The target is a bacterial ester cyclase.

Target sequence: MGLAPFTEADFVLSKEKRAEITAGLTERQAYMVNHWMDLHEVINRGDWDGMDQFFNTDSMTYDNPNRPDLGTYHVWKTSPQGLYTTFPPSIYRTLKAWGRGEDEICVLCHHHGKHTGGPYMGVQPTGNELNVLWFSWLRFRGDKIDHIYSISDVLTMLKDLEVIDVPQPVDPYK

Starting binder: SLEEESEKYTERLKELLEEWAEKADNNELDDKALFIFVEAKGFYQAAKQIGDIEQRIKLLKNAIKALE

Co-folded model of the target and the binder:
Amino acid sequence: MGLAPFTEADFVLSKEKRAEITAGLTERQAYMVNHWMDLHEVINRGDWDGMDQFFNTDSMTYDNPNRPDLGTYHVWKTSPQGLYTTFPPSIYRTLKAWGRGEDEICVLCHHHGKHTGGPYMGVQPTGNELNVLWFSWLRFRGDKIDHIYSISDVLTMLKDLEVIDVPQPVDPYK
Amino acid sequence: SLEEESEKYTERLKELLEEWAEKADNNELDDKALFIFVEAKGFYQAAKQIGDIEQRIKLLKNAIKALE
């Protein structure tokens, strides 16, 4: 269950990469996936005001089974901001995308950085790399994001940041 | 005992989260503080589900440290 090998070139969102990620999607689904990837470019350059254009900010909701009470756009928005300062260079990228009907997509994403920017939850900067995989299920209303449901690899994140020791895993399929 | 220690840290974190929730309700948390508060709520929820008591205690201690 590892991240495929990558280099810094993989963080560049080229026309070819966009075409690869959106291949086989309908025009509407490709719009939604490109909308998401454009949001990541805004986040990756620290343009926080520029994030707002991608969301129905007054109605947007966020769900995550690890954080069931996060709920609103304003509160959710603090997450990329906090991670950006803690793990520079904080880079979000989309690895794969799928469409669900005309208003929903799922995206597999990678968050990369280094723990050099400041303490994270009581742990002083370790210098360790952050490489977290996560999925989001997005629902659009009109041209903008209206709902995010996310699941992330929190175990890998906490282990790599030395917040917890990794218990010996029990793999039910091996 | 580790179980008594775990309960003490759980109660301490709960107290801090209630204190910070009141500050959030009163618009007294800036964006950085809101991020920390949200992450600490996540650690509290995760600690309830961790079976390994030593890792649970470690997670709780880190969240407490972030809020103090």
């Amino acid at each position: 269950m590892g991240l495929a090998p990558f280099t810094e070139a993989d963080f560049v969102l080229s026309k070819e990469k966009r075409a690869e990620i959106t291949a086989g999607l309908t025009e509407r689904q490709a719009y939604m996936v490109n909308h998401w990837m454009d949001l990541h470019e805004v986040i990756n350059r620290g343009d926080w005001d520029g994030m707002d254009q991608f969301f129905n900010t007054d109605s947007m909701t966020y769900d995550n089974p690890n954080r069931p009470d996060l709920g609103t756009y304003h509160v959710w928005k603090t997450s990329p901001q906090g991670l950006y300062t803690t793990f520079p260079p904080s880079i979000y990228r989309t690895l794969k995308a799928w469409g669900r009907g005309e208003d929903e997509i799922c995206v597999l994403c990678h968050h990369h950085g280094k723990h050099t920017g400041g303490p994270y939850m009581g742990v002083q900067p370790t210098g360790n790399e952050l490489n977290v995989l996560w999925f989001s299920w997005l629902r659009f209303r009109g041209d903008k994001i209206d709902h995010i449901y996310s699941i992330s690899d929190v175990l890998t994140m906490l282990k790599d940041l030395e917040v917890i020791d990794v218990p010996q895993p029990v793999d039910p399929y091996k | 005992s580790l179980e008594e220690e775990s309960e003490k840290y759980t109660e301490r974190l709960k107290e801090l989260l209630e204190e910070w929730a009141e500050k959030a309700d009163n618009n007294e948390l800036d964006d950085k503080a809101l991020f920390i508060f949200v992450e600490a709520k996540g650690f509290y929820q995760a600690a309830k589900q961790i079976g390994d008591i030593e890792q649970r205690i470690k997670l709780l201690k880190n969240a407490i440290k972030a809020l103090e």

Nothing here is measured in a lab: every structure and every outcome is a computed prediction.

The first variant changes the binder's K to R at position 41 and L to A at 59. K41 grazes the target's D69, while L59 lies at the edge of its L158, V163 and I164. With these mutations, the predicted interface becomes far weaker, and no reliable pose emerges. Such light contacts explain little, though alanine may leave a gap in the binder's own packing.

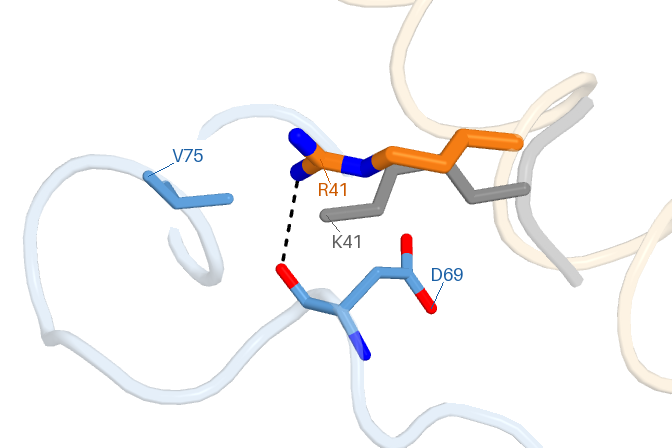
K to R at position 41 near the target's D69 and V75, with the old side chain gray, the new one orange and target residues blue. These views use one predicted model apiece and draw its polar contacts as dashes; only those that persist from model to model count as bonds in the text.

Next come E to D at position 39 and A to P at 66. E39 forms a salt bridge with the target's R67, hydrogen-bonds to Y120 and packs against Y120 and M121; A66 also touches M121. Swapped into the parent, the best design so far, the pair severely impairs predicted binding. Aspartate may be too short to reach those partners, and proline could disrupt the third helix.

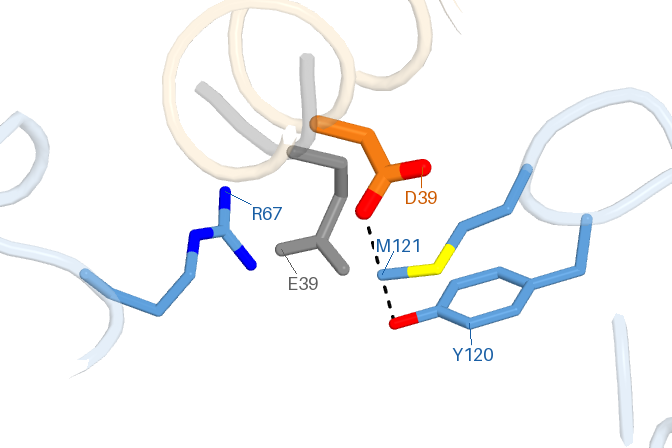
E to D at position 39, with the target's R67, Y120 and M121.

Now V becomes T at position 38 and N becomes F at 62. V38 rests on the target's L70, and N62 touches V163 and hydrogen-bonds to its backbone. The result is a tighter predicted binder, which becomes the parent. T38 keeps the L70 contact, while F62 gives up the hydrogen bond and spreads across Y120, M121, V123 and V163. An aromatic ring plausibly suits this greasy patch, though neither mutation is tried alone.

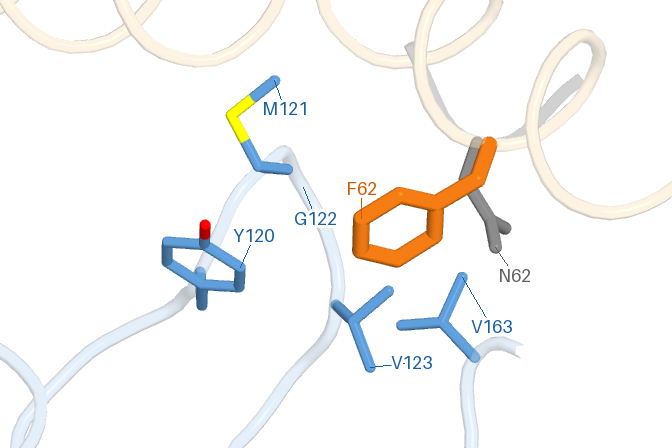
N to F at position 62, with the target's Y120, M121, G122, V123 and V163.

In this parent, K41 hydrogen-bonds to the backbone of the target's D69. With K to D at position 41, predicted affinity is neither gained nor lost, so the parent stays. D41 lies against P68 instead. Tolerating a charge reversal suggests that the lysine's bond contributes little.

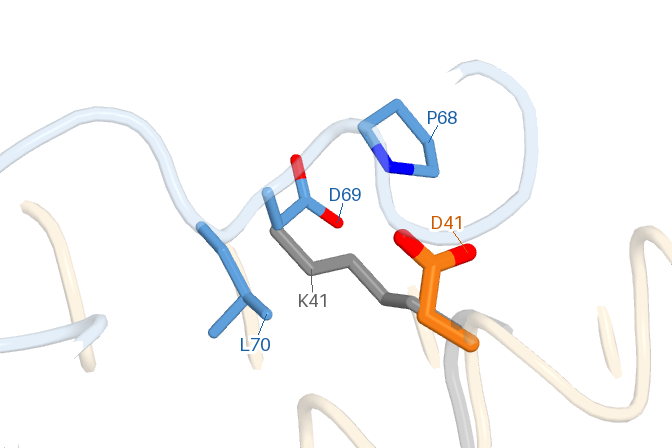
K to D at position 41, with the target's P68, D69 and L70.

E to D at position 39 returns, alongside A to N at 40. E39 still holds the target's R67 and Y120, while A40 only brushes M121. Predicted affinity declines steeply, leaving no trustworthy pose. Two setbacks sharing D39 suggest that glutamate's reach matters, although asparagine could also crowd position 40.

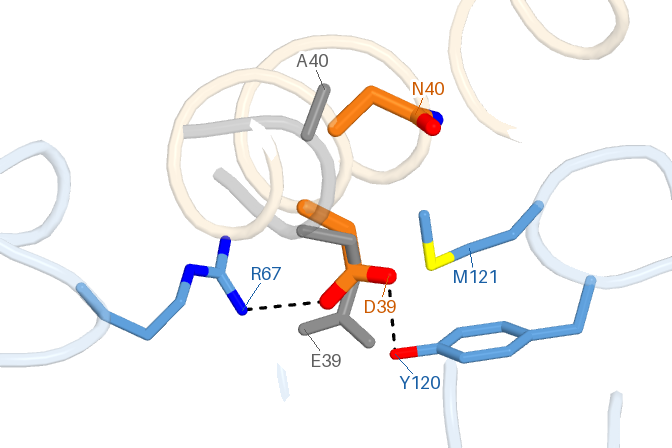
E to D at position 39 and A to N at 40, with the target's R67, Y120 and M121.

The next variant combines L to M at position 34, which sits against the target's T78, with A to I at 40, beside its M121. The modelled interface becomes much weaker. There is no dependable structure to inspect, but a branched isoleucine may not fit alanine's space.

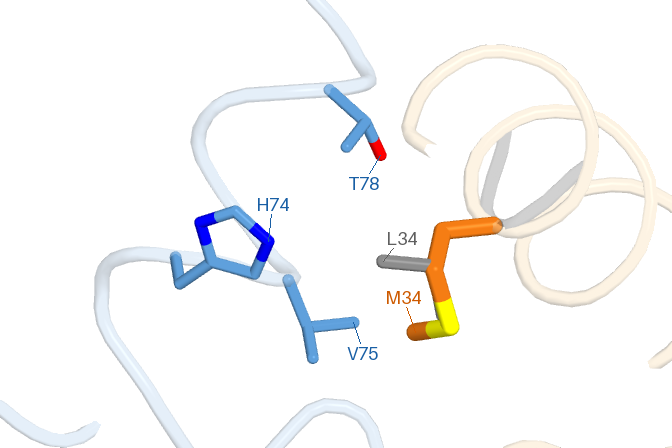
L to M at position 34, overlaid on the parent's pose, with the target's H74, V75 and T78.

On the third helix, Q becomes M at position 55 and K becomes L at 58. Q55 packs against the target's I164 and D165 and hydrogen-bonds to the latter's backbone, while K58 forms a salt bridge with D165. The swap sharply impairs predicted binding. Neither new side chain can make those polar interactions, which probably leaves the acidic D165 short of partners.

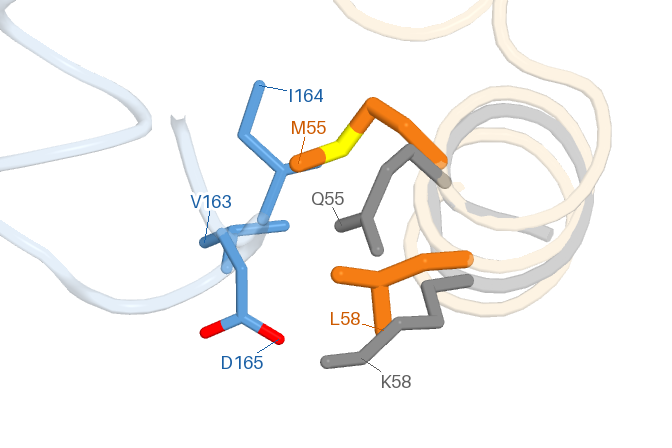
Q to M at position 55 and K to L at 58, overlaid on the parent's pose, with the target's V163, I164 and D165.

Next is A to G at position 66, where the alanine meets the target's M121. This binder is predicted to hold tighter than the parent and replaces it. G66 only skims M121 and G122, but the binder's K65 now packs against G122 and V123. Removing a methyl group may let the helix end settle against this loop.

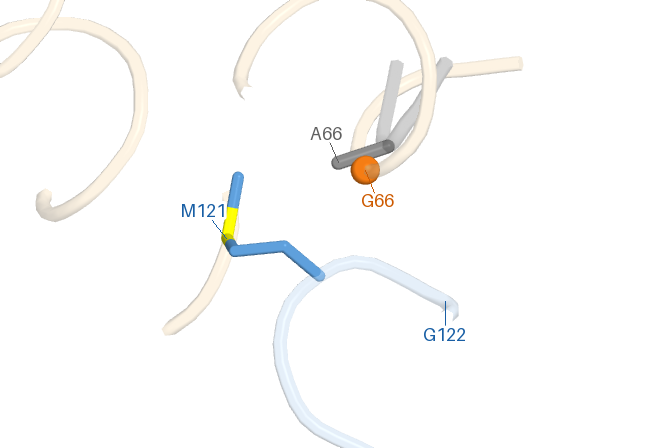
A to G at position 66, with the target's M121 and G122.

Then come K to M at position 58 and G to F at 66. In this model, K58 only grazes the target's V163, I164 and D165, and G66 lies by M121 and G122. Much of the predicted affinity is lost, along with any clear pose. Phenylalanine may be too bulky where glycine helped, and methionine removes a positive charge near D165.

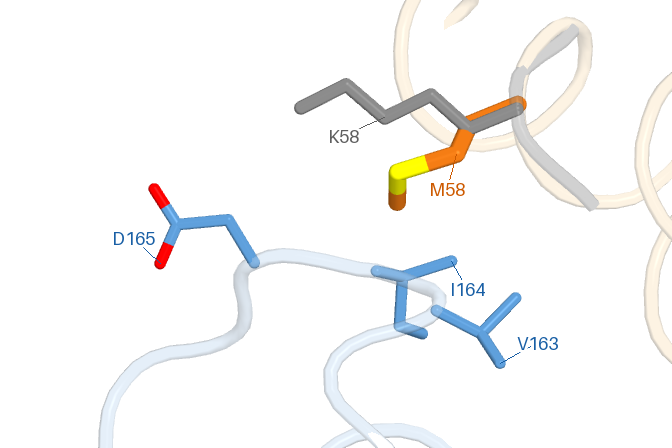
K to M at position 58, overlaid on the parent's pose, with the target's V163, I164 and D165.

Another variant pairs D to G at position 31 with L to M at 59. D31 hydrogen-bonds to the target's H74 and touches T78, while L59 packs against L158. Computed affinity falls a long way. Glycine cannot supply that side-chain bond and may loosen the second helix, but methionine could also fit poorly.

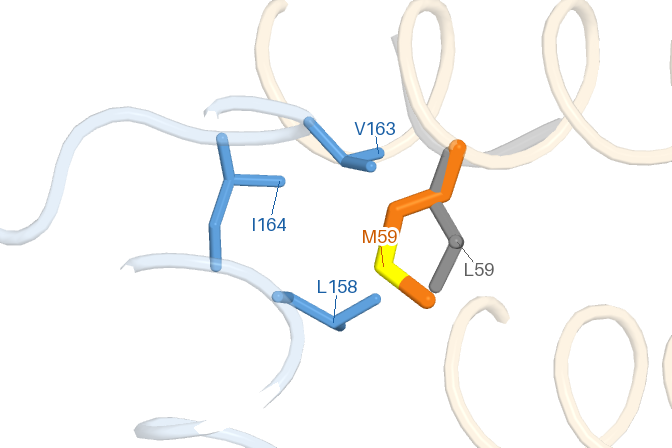
L to M at position 59, with the target's L158, V163 and I164.

In the second helix, F becomes M at position 43 and Q becomes P at 45. F43 nestles among the target's Y120, M121 and L158, and Q45 touches P68. The predicted interface is far weaker. Losing the ring could leave a hollow, and a mid-helix proline could distort the binding face.

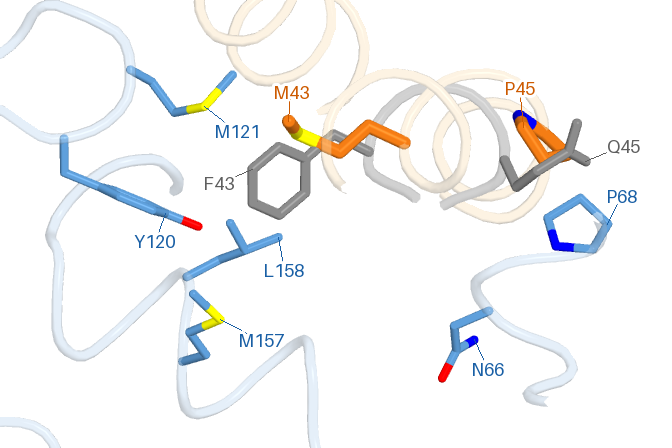
F to M at position 43 and Q to P at 45, overlaid on the parent's pose, with the target's N66, P68, Y120, M121, M157 and L158.

F to K at position 43 changes only the residue facing that same hydrophobic cluster. It badly impairs predicted binding, and no convincing pose remains. The likely cost is twofold: the ring's packing disappears, and a charge lands among nonpolar side chains.

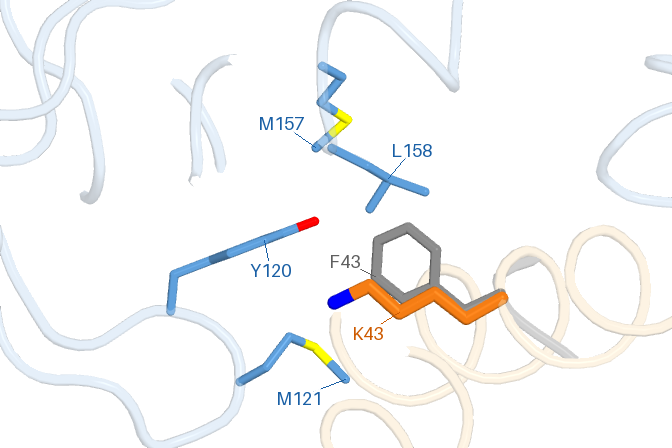
F to K at position 43, overlaid on the parent's pose, with the target's Y120, M121, M157 and L158.

L to M at position 34 now joins Q to F at 45, where the old residues touch the target's T78 and P68, respectively. The variant is predicted to bind about as tightly as the parent, which stays. M34 additionally reaches V75 and F45 reaches N66, with no evident benefit. Since methionine is tolerated here, I40 looks the likelier cause of the earlier drop with M34.

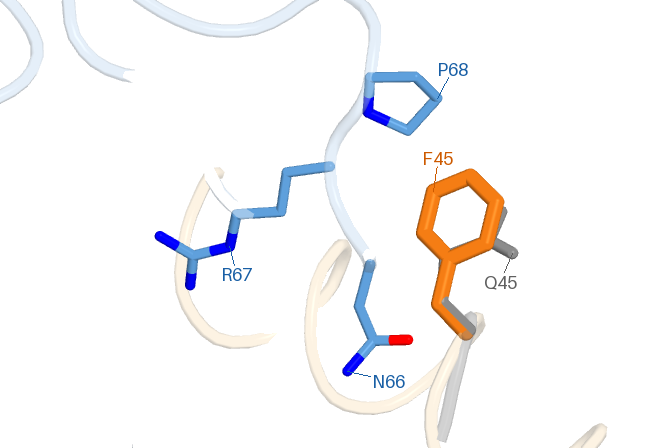
Q to F at position 45, with the target's N66, R67 and P68.

Next, Q becomes N at position 45, beside the target's P68, and L becomes V at 59, against its L158. Predicted affinity is gained, making this the parent. N45 hydrogen-bonds to the backbone of N66, and V59 keeps the L158 contact. The binder's T38 and K41 also gain hydrogen bonds to R67 and P68, respectively. The shorter side chains may seat the binder closer to this loop, though their contributions cannot be separated.

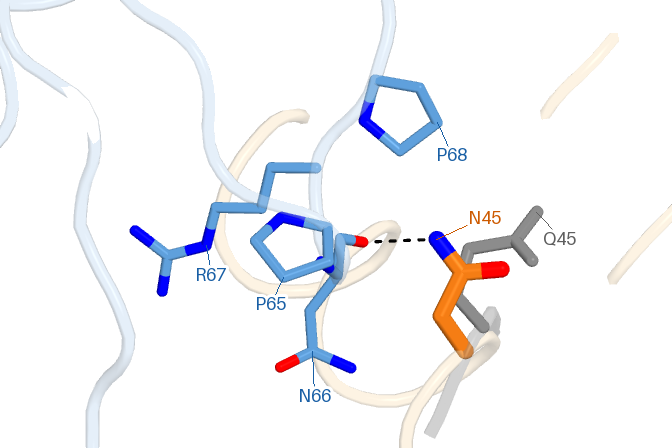
Q to N at position 45, with the target's P65, N66, R67 and P68.

K to R at position 58 replaces a lysine that now forms a salt bridge with the target's D165. Predicted affinity holds steady, and the parent is kept. R58 preserves the bridge, touches I164 and hydrogen-bonds to the backbones of E162 and V163. Either positive side chain seems sufficient.

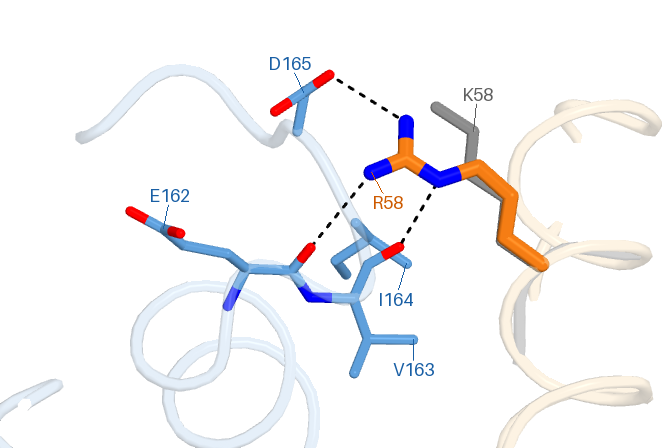
K to R at position 58, with the target's E162, V163, I164 and D165.

The best design carries T38, N45, V59, F62 and G66, and is predicted to bind far better than the starting binder.

Final binder: SLEEESEKYTERLKELLEEWAEKADNNELDDKALFIFTEAKGFYNAAKQIGDIEQRIKVLKFAIKGLE

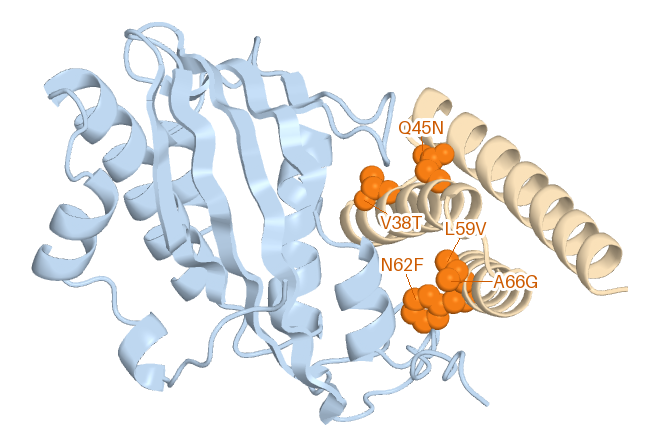
The final complex, with the target pale blue, the binder pale orange and side chains that differ from the start as orange spheres.

Against this target, the predictions favor a hydrophobic center, with the binder's F43 and F62 covering the target's Y120, M121 and L158, and V59 alongside. The binder's F35, never varied, lies across the target helix from T78 to L83. Around that center, the models favor polar partners: glutamate at 39 for the target's R67 and Y120, asparagine at 45 for N66, aspartate at 31 for H74, and glutamine at 55 with lysine or arginine at 58 for D165. Position 66 does best with glycine, while 34 and 41 allow some variation.

The clearest thing to avoid is lysine at 43. On the less certain evidence of paired mutations, the predictions also disfavor helix prolines, larger residues at 40 and 66, a shorter acid at 39, and nonpolar replacements facing the target's D165.